# Antibody substitutions at an acidic face of an Rrf2 regulator

The binder covers a largely helical surface of a bacterial Rrf2 family transcriptional regulator, where acidic side chains lie beside a small, less polar patch. The binder is an antibody Fv. All structures here are modeled, and every verdict on binding is computed rather than measured.

Target sequence: MLSNAAKYGIRAIIFLAKNSNETKKIQAINIASGIQSPPAFLAKLLQLLAREDLISSSKGKGGGFYLTPENREHSMLDVIHAIDGKERLKKCFLGIEACNEDNLCEIHNIVVSFRKKMIKDFNEKRIGEFAD

Starting Fv: VH: EVQLVQSGAEVKKPGSSVKVSCKASGGSISIHTISWVRQAPGQGLEWMGGYSNIFEIANYAQKFQGRVTITADESTSTAYMELSSLRSEDTAVYYCARELRRATKEDEQRGSPFLYWGQGTLVTVSS VL: DIQMTQSPSSLSASVGDRVTITCRASQSISSRLNWYQQKPGKAPKLLIYDASKLKSGVPSRFSGSGSGTDFTLTISSLQPEDFATYYCQQSYSSPWTFGQGTKLEIK

Here is the predicted structure of the unmutated complex.
């Protein structure tokens, strides 16, 4: 299961994919309003995403957050890993207890296939694909 | 803005090893692939290998397999390339480059453009 | 390995000229072809990726086209700062090979 930070991060990136570019930059307060996020929480998250070069920012007049063509080439898996780390999606996404690499549960064959497909699909989904 | 800052020029004797560092400023390397490309004096560009931090997988050009080791330290946002058994033909400028996007599959058969480049590190191999 | 052959090896042109540089792959690489500019003493700089996508910040006078085995980099109106060596590079099959380069000199 994705963290709350990852959920808001994904929502913010989709918002930027649909609404921003190098000439249409969006201030954090307007992103927060658009995705109904607490402004202070989202501001910290946007700084993290910008630090990882998944989104872009500029300061001053006309400044804000936006996606470059290069930002749009990143995958959804990149976003999740930047926020939650590499191990988050290896945990039981369905909340099934004790299901991990070291302690395989009785439904392991069902869970492993679903997890593997989810990771693959997130890795192949480019941020720019949300623009449409 | 992402900058890749490499370690300084080195002069090495044949048979020795060199380890070049590449530090990413303004961010981490945890979700990125760092490749190494070299350029001998007056020559073109040659890809040596890369390391995907997100999958913790190194890939090497066959020409360098067995002589090159590419690693990363995520805590310092620094990538490293070590080349052993140096010969005079290894005299070159060595660049690190951050790839535009990661491999599209776990075992990646497709590469990625080299988006940001370090300033280069001249390695001279002479006796 | 996929061999990349650039043509011409060197080229002289005047400011304002339309310049075309070609790159041929030894086998199909779909659209997995990238163009770099390198000035003396500097690192390469990405111009065009995936055959035709312009990297952000690169002037619009640069364009790329092609697919399969034949690719073209075009500068529509040459400027003095475009003096450089240009490299194509395939990202279709490892190892990621570069063309030998095209040196562009401004008359």
């Amino acid at each position: 299961m994705l963290s709350n930070a990852a959920k808001y991060g994904i929502r913010a990136i989709i918002f930027l994919a649909k609404n921003s570019n190098e000439t249409k930059k969006i201030q954090a307060i307007n992103i927060a309003s658009g995705i109904q996020s607490p402004p202070a929480f989202l501001a910290k998250l946007l700084q993290l995403l910008a630090r990882e070069d998944l989104i872009s920012s500029s300061k001053g007049k006309g400044g804000g957050f936006y996606l470059t063509p290069e930002n749009r080439e990143h995958s959804m898996l990149d976003v999740i890993h930047a926020i939650d780390g590499k191990e988050r999606l290896k945990k039981c996404f369905l909340g099934i207890e004790a299901c991990n690499e070291d302690n395989l549960c009785e439904i392991h064959n069902i869970v492993v296939s679903f997890r593997k497909k989810m990771i693959k699909d997130f890795n192949e989904k480019r941020i720019g694909e949300f623009a449409d | 803005e992402v900058q890749l800052v490499q370690s300084g020029a080195e002069v090495k004797k044949p048979g020795s090893s060199v380890k070049v560092s590449c530090k990413a400023s303004g961010g981490s390397i945890s979700i990125h692939t760092i490749s190494w490309v070299r350029q001998a004096p007056g020559q073109g560009l040659e890809w040596m290998g890369g390391y995907s931090n997100i999958f913790e997988i190194a890939n090497y050009a066959q020409k360098f397999q067995g002589r090159v080791t590419i690693t990363a330290d995520e805590s310092t946002s620094t990538a490293y390339m070590e080349l052993s058994s140096l010969r005079s033909e290894d005299t070159a400028v060595y660049y690190c480059a951050r790839e535009l996007r990661r491999a599209t599959k776990e075992d990646e058969q497709r590469g990625s453009p080299f988006l940001y480049w370090g300033q280069g590190t001249l390695v001279t191999v002479s006796s | 390995d996929i061999q990349m052959t650039q043509s011409p090896s060197s080229l002289s042109a005047s400011v304002g000229d339309r310049v075309t540089i070609t790159c041929r792959a030894s086998q199909s690489i779909s659209s997995r072809l990238n163009w770099y500019q390198q000035k003396p003493g500097k690192a390469p700089k990405l111009l065009i990726y995936d055959a035709s996508k312009l990297k952000s910040g690169v002037p619009s006078r640069f364009s790329g086209s092609g697919s399969g085995t034949d690719f073209t980099l075009t500068i529509s109106s040459l400027q003095p700062e475009d003096f450089a060596t240009y490299y194509c590079q395939q990202s279709y099959s490892s190892p990621w090979t570069f063309g030998q380069g095209t040196k562009l000199e401004i008359k």

Binder residues are marked HC (heavy chain) or LC (light chain), and unmarked residues are the target's. Numbering is sequential along each chain, not an antibody scheme.

Initially, CDR-H1 meets E52 and the patch of L54, H81 and A82, while CDR-H2 reaches K86. CDR-H3 arginines pair with D53, E73 and D78, and the light chain contacts E70 and E73. Each mutant is built on and compared with the reference, the best design so far.

## 1. HC G27N

HC G27N is neither a better nor a poorer predicted binder, and the reference stands. Where the CDR-H1 glycine grazes R51, asparagine hydrogen-bonds to its backbone. An exposed bond like this may gain little over bonding to water.

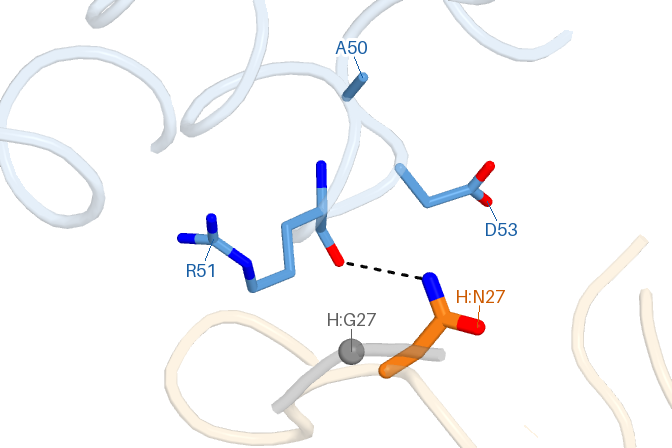
HC G27N near A50, R51 and D53, with the old side chain gray, the new one orange and target residues blue. The close-ups each come from a single predicted structure, whose polar contacts are dashed; the text counts only contacts that most of the models share.

## 2. HC L100H + R102S

This mutant is a poorer predicted binder and is dropped. In CDR-H3, histidine keeps the leucine's packing on E70 and E73, adding contact with H74 and a bond to the E70 backbone. Serine gives up the arginine's salt bridge to D78 and hydrogen bond to N123. Losing a positive charge on this acidic surface plausibly outweighs the gains.

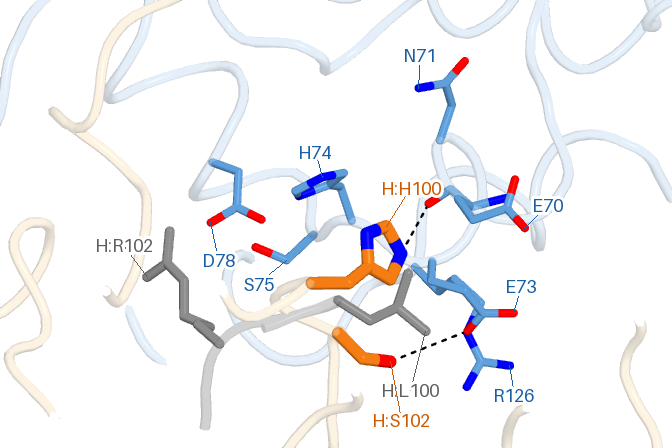
HC L100H + R102S among E70, E73, H74 and D78.

## 3. HC T104G

HC T104G gives a better predicted binder and becomes the reference. Threonine only brushes N123, E124 and R126, whereas glycine forms a backbone-to-backbone hydrogen bond with N123. Neighboring HC A103 gains a similar bond with E73. Removing the branched side chain probably lets CDR-H3 settle closer.

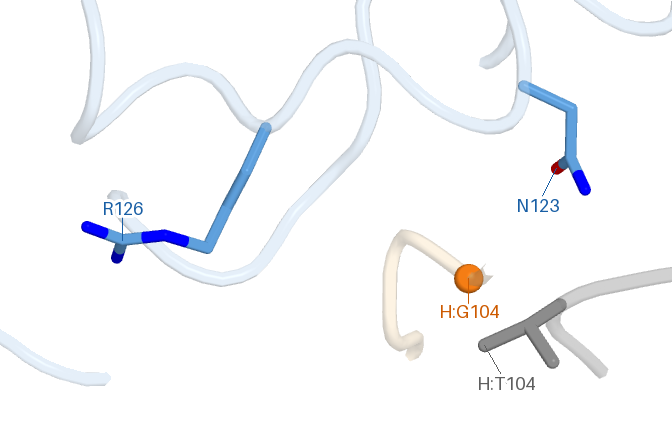
HC T104G beside N123 and R126.

## 4. HC A58P + S112G

The pair makes a better predicted binder, and both substitutions carry forward. Neither position, in CDR-H2 and CDR-H3 respectively, touches the target steadily before or after. Elsewhere, HC R102 gains packing on E73, and HC E56 no longer sits near the like-charged E87. Altered loop shape may be responsible, but direct contacts offer no explanation.

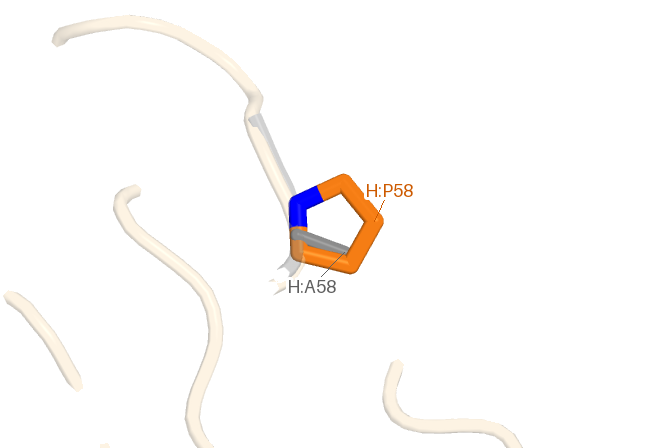
HC A58P, with no target residue close enough to draw.

## 5. HC R98K + R102W

A poorer predicted binder results, so the reference stays. At the base of CDR-H3, lysine preserves the salt bridge to D53 but loses the arginine's packing. HC R102 by now pairs with E73, and tryptophan keeps that packing without the charge. Either loss could matter.

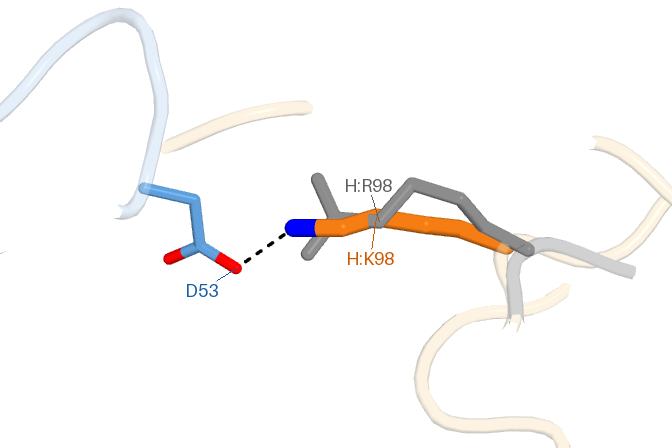
HC R98K beside D53.

## 6. HC D107E

HC D107E is about as good a predicted binder as the reference and is not adopted. Neither acid makes steady target contact from this CDR-H3 position, so the extra methylene seems to have nothing to act on.

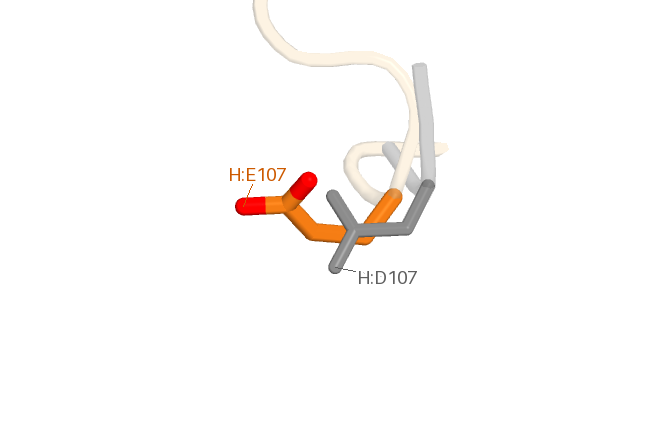
HC D107E, with no target residue within drawing range.

## 7. HC I31P + L115E

This mutant is a much poorer predicted binder and is discarded. Isoleucine in CDR-H1 rests on L54 and H81, but proline meets D78 instead, and HC H32 loses its bond to the E52 backbone. In CDR-H3, glutamate replaces a lightly touching leucine and brings negative charge near D53. Lost packing and repulsion may both contribute.

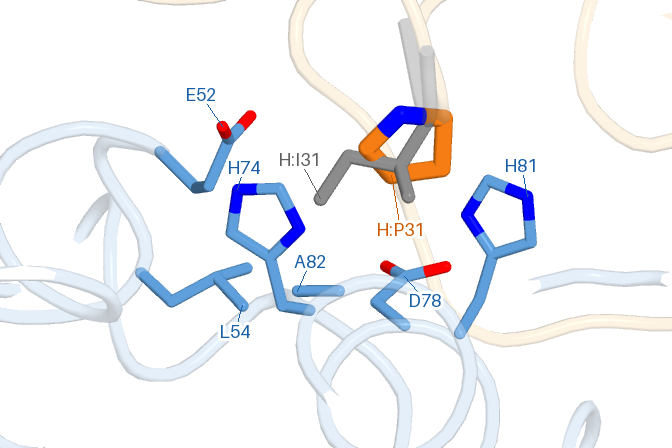
HC I31P amid E52, L54, D78, H81 and A82.

## 8. HC S30K + N53H

Together these yield a poorer predicted binder, and neither is kept. The CDR-H1 lysine packs on E52 and A82 and bonds to the A82 backbone, far more than serine manages. In CDR-H2, histidine loses the hydrogen bond that the asparagine's backbone makes to K86. That loss may dominate, though the substitutions are not tested separately.

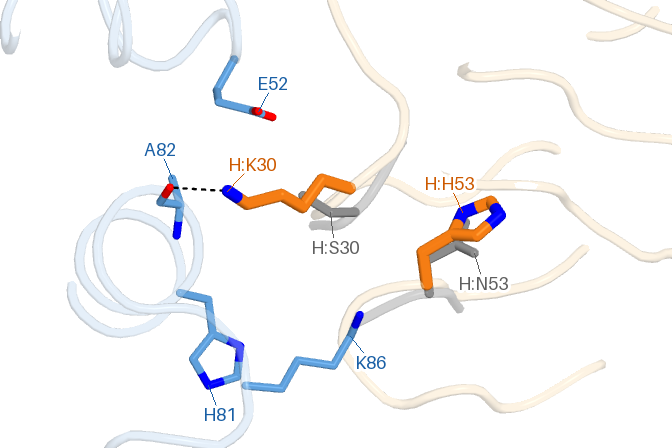
HC S30K + N53H near E52, H81, A82 and K86.

## 9. HC F55Y + A103L

The result is a much poorer predicted binder, leaving the reference unchanged. Phenylalanine in CDR-H2 packs on L77, while the more polar tyrosine only skims N123. Leucine loses the alanine's backbone bond to E73 and its packing on S75 and R126, and the backbone-to-backbone bond from HC G104 to N123 also disappears. The larger side chain probably lifts CDR-H3 away.

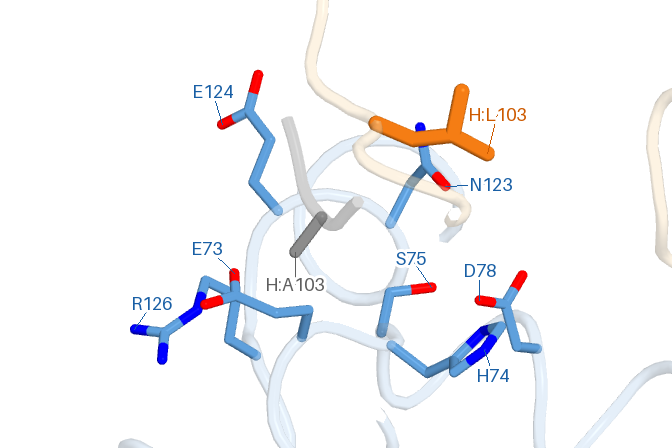
HC A103L among E73, S75, N123 and R126.

## 10. HC S30T + LC Y49L

This combination is a poorer predicted binder and is set aside. Serine and threonine are both marginal contacts in CDR-H1. The framework tyrosine packs on and hydrogen-bonds to E70, which leucine hardly reaches, and HC R102 loses its packing on E73. The missing ring and hydroxyl are the likelier cause.

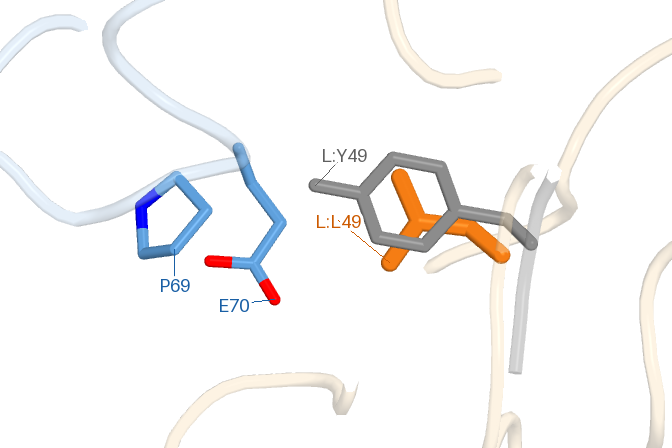
LC Y49L beside P69 and E70.

## 11. HC S52D + E106I

The mutant is a better predicted binder and takes over as the reference. The CDR-H2 position has no steady target contact as serine or aspartate. In CDR-H3, glutamate only grazes N123, whereas isoleucine packs on K120, presumably along its hydrocarbon stem. HC R101 gains a backbone bond to H74, and HC A103 packs on E124. The isoleucine offers the more visible explanation, but its effect is not isolated.

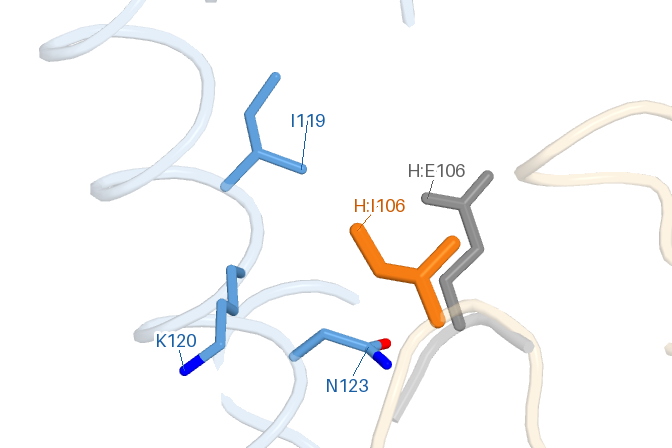
HC E106I near I119, K120 and N123.

## 12. HC S28R + R101K

These substitutions make a much poorer predicted binder and are rejected. In CDR-H1, arginine trades the serine's hydrogen bond to E52 for packing and a backbone bond with R51, whose like charge now lies close. HC R101 by now pairs with D78. Lysine keeps that salt bridge but loses the bonds to H74 and N123, and HC R102 loses its bridge to E73. Charge alone appears insufficient to hold this network.

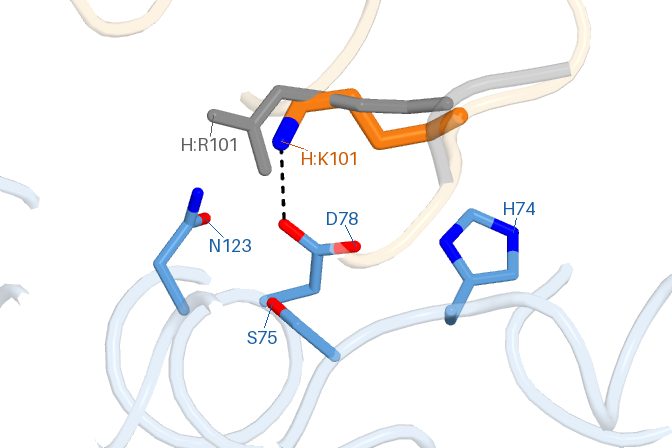
HC R101K among H74, S75, D78 and N123.

## 13. HC E56V + G104S

This pair is a poorer predicted binder, and the reference holds. Valine abolishes the CDR-H2 salt bridge to K86. Serine retains the glycine's backbone bonds to N123, although HC R101 loses its bonds to H74 and N123. The cost could come from the missing bridge, a small shift of CDR-H3, or both.

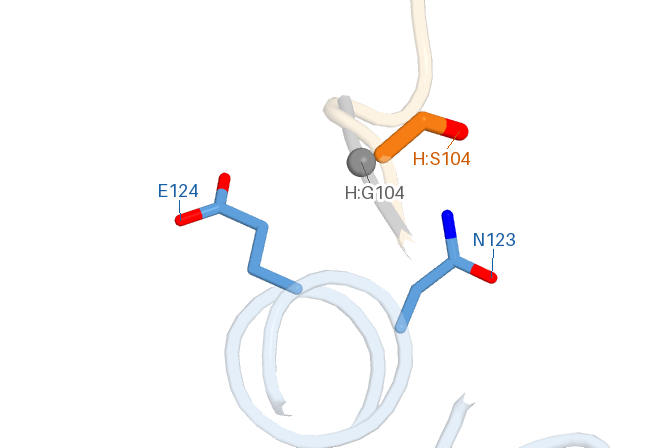
HC G104S beside N123 and E124.

## 14. HC I31P

Alone, HC I31P is a much poorer predicted binder and is not retained. Isoleucine covers L54, H81 and A82, while proline makes no steady contact. This substitution could therefore account for mutant 7 as well, probably by removing hydrophobic packing and constraining the CDR-H1 backbone.

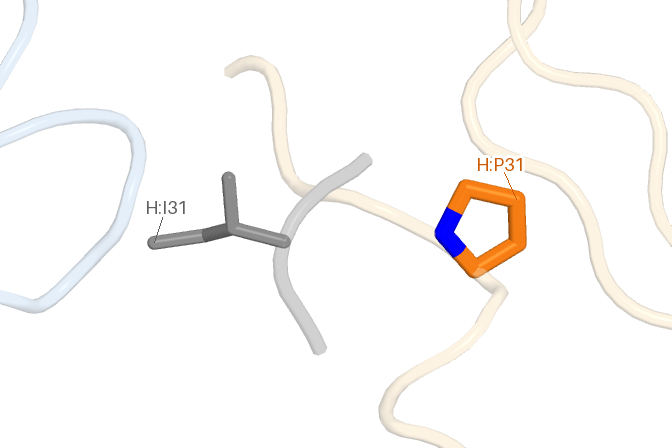
HC I31P, with the old binder laid onto the new pose and no target residue close enough to draw.

## 15. HC R98K + A103L

Again the outcome is a much poorer predicted binder, so nothing carries forward. Lysine keeps the D53 salt bridge without the packing. Leucine forfeits the alanine's bond to E73 and its fit against S75, E124 and R126, while HC R101 and HC R102 also shed contacts. The resemblance to mutant 9 points to crowding at HC 103, though leucine is never tested alone.

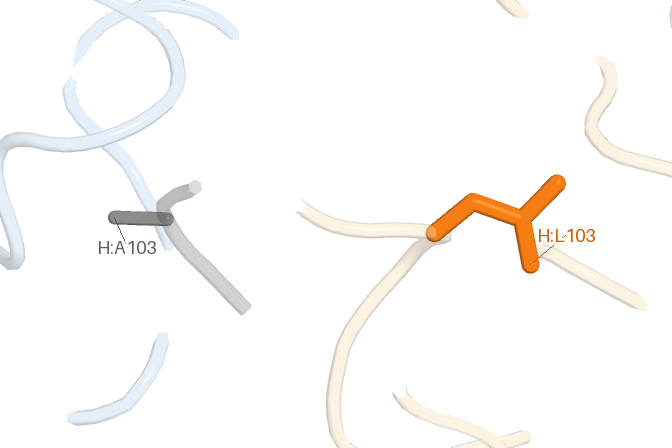
HC A103L, with the old binder laid onto the new pose and no target residue within drawing range.

## 16. HC R101S + R102Y

Replacing both arginines produces a poorer predicted binder, and the reference remains. Serine packs on H74 and tyrosine on E73, but the salt bridges to D78 and E73 vanish, along with the bonds to H74 and N123. Neutral contacts seem a weak replacement. The penalty is nevertheless smaller than in mutant 12, suggesting that HC S28R contributes there.

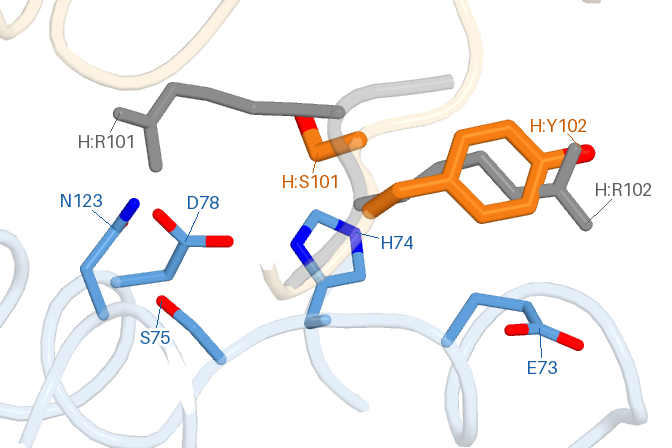
HC R101S + R102Y among E73, H74, D78 and N123.

## 17. HC R98N + LC Y49L

This mutant is a much poorer predicted binder and is also dropped. Asparagine, short and neutral, loses the arginine's whole hold on D53. Leucine exchanges the tyrosine's E70 contacts for packing on E73, and HC I31 leaves its patch. The fall exceeds that of mutant 10, which shares LC Y49L, so losing the D53 anchor likely adds to the damage.

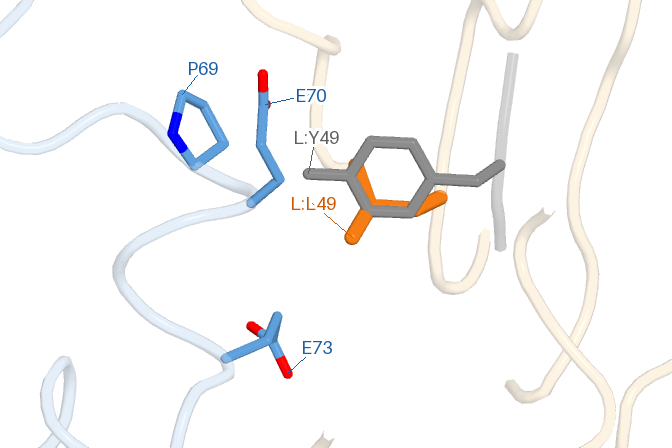
LC Y49L near P69, E70 and E73.

## The best design

Mutant 11 is the best overall and a far better predicted binder than the start, with a confidently modeled interface. It carries HC S52D + A58P + T104G + E106I + S112G.

Final Fv: VH: EVQLVQSGAEVKKPGSSVKVSCKASGGSISIHTISWVRQAPGQGLEWMGGYDNIFEIPNYAQKFQGRVTITADESTSTAYMELSSLRSEDTAVYYCARELRRAGKIDEQRGGPFLYWGQGTLVTVSS VL: DIQMTQSPSSLSASVGDRVTITCRASQSISSRLNWYQQKPGKAPKLLIYDASKLKSGVPSRFSGSGSGTDFTLTISSLQPEDFATYYCQQSYSSPWTFGQGTKLEIK

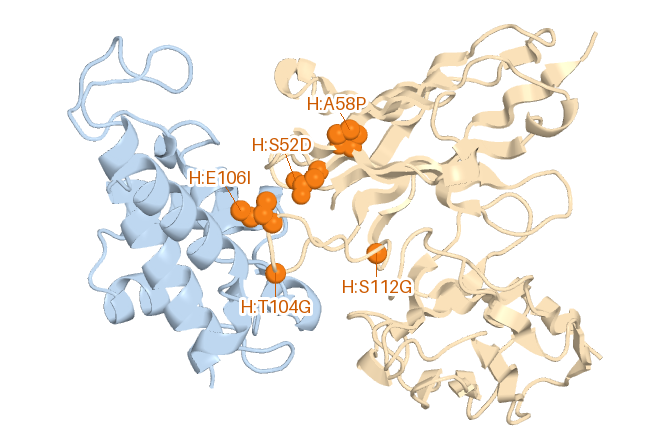
The whole final complex, with the target pale blue, the binder pale orange and side chains that differ from the start as orange spheres.

## What this target wants

The predictions favor arginines at HC 98, 101 and 102, facing D53, D78 and E73, and a CDR-H3 that lies close to the target. That means alanine at HC 103 and glycine at HC 104, whose backbones bond to E73 and N123. They also favor isoleucine at HC 31, over L54, H81 and A82.

Support from paired substitutions extends to HC F55 on L77, HC I106 on K120, HC N53 and HC E56 at K86, and LC Y49 on E70. HC P58, G112 and D52 accompany predicted gains without steady target contact.

The models argue most clearly against proline at HC 31. They also suggest avoiding bulk at HC 103, lysine or neutral replacements for the arginines, and like charges beside D53 or R51.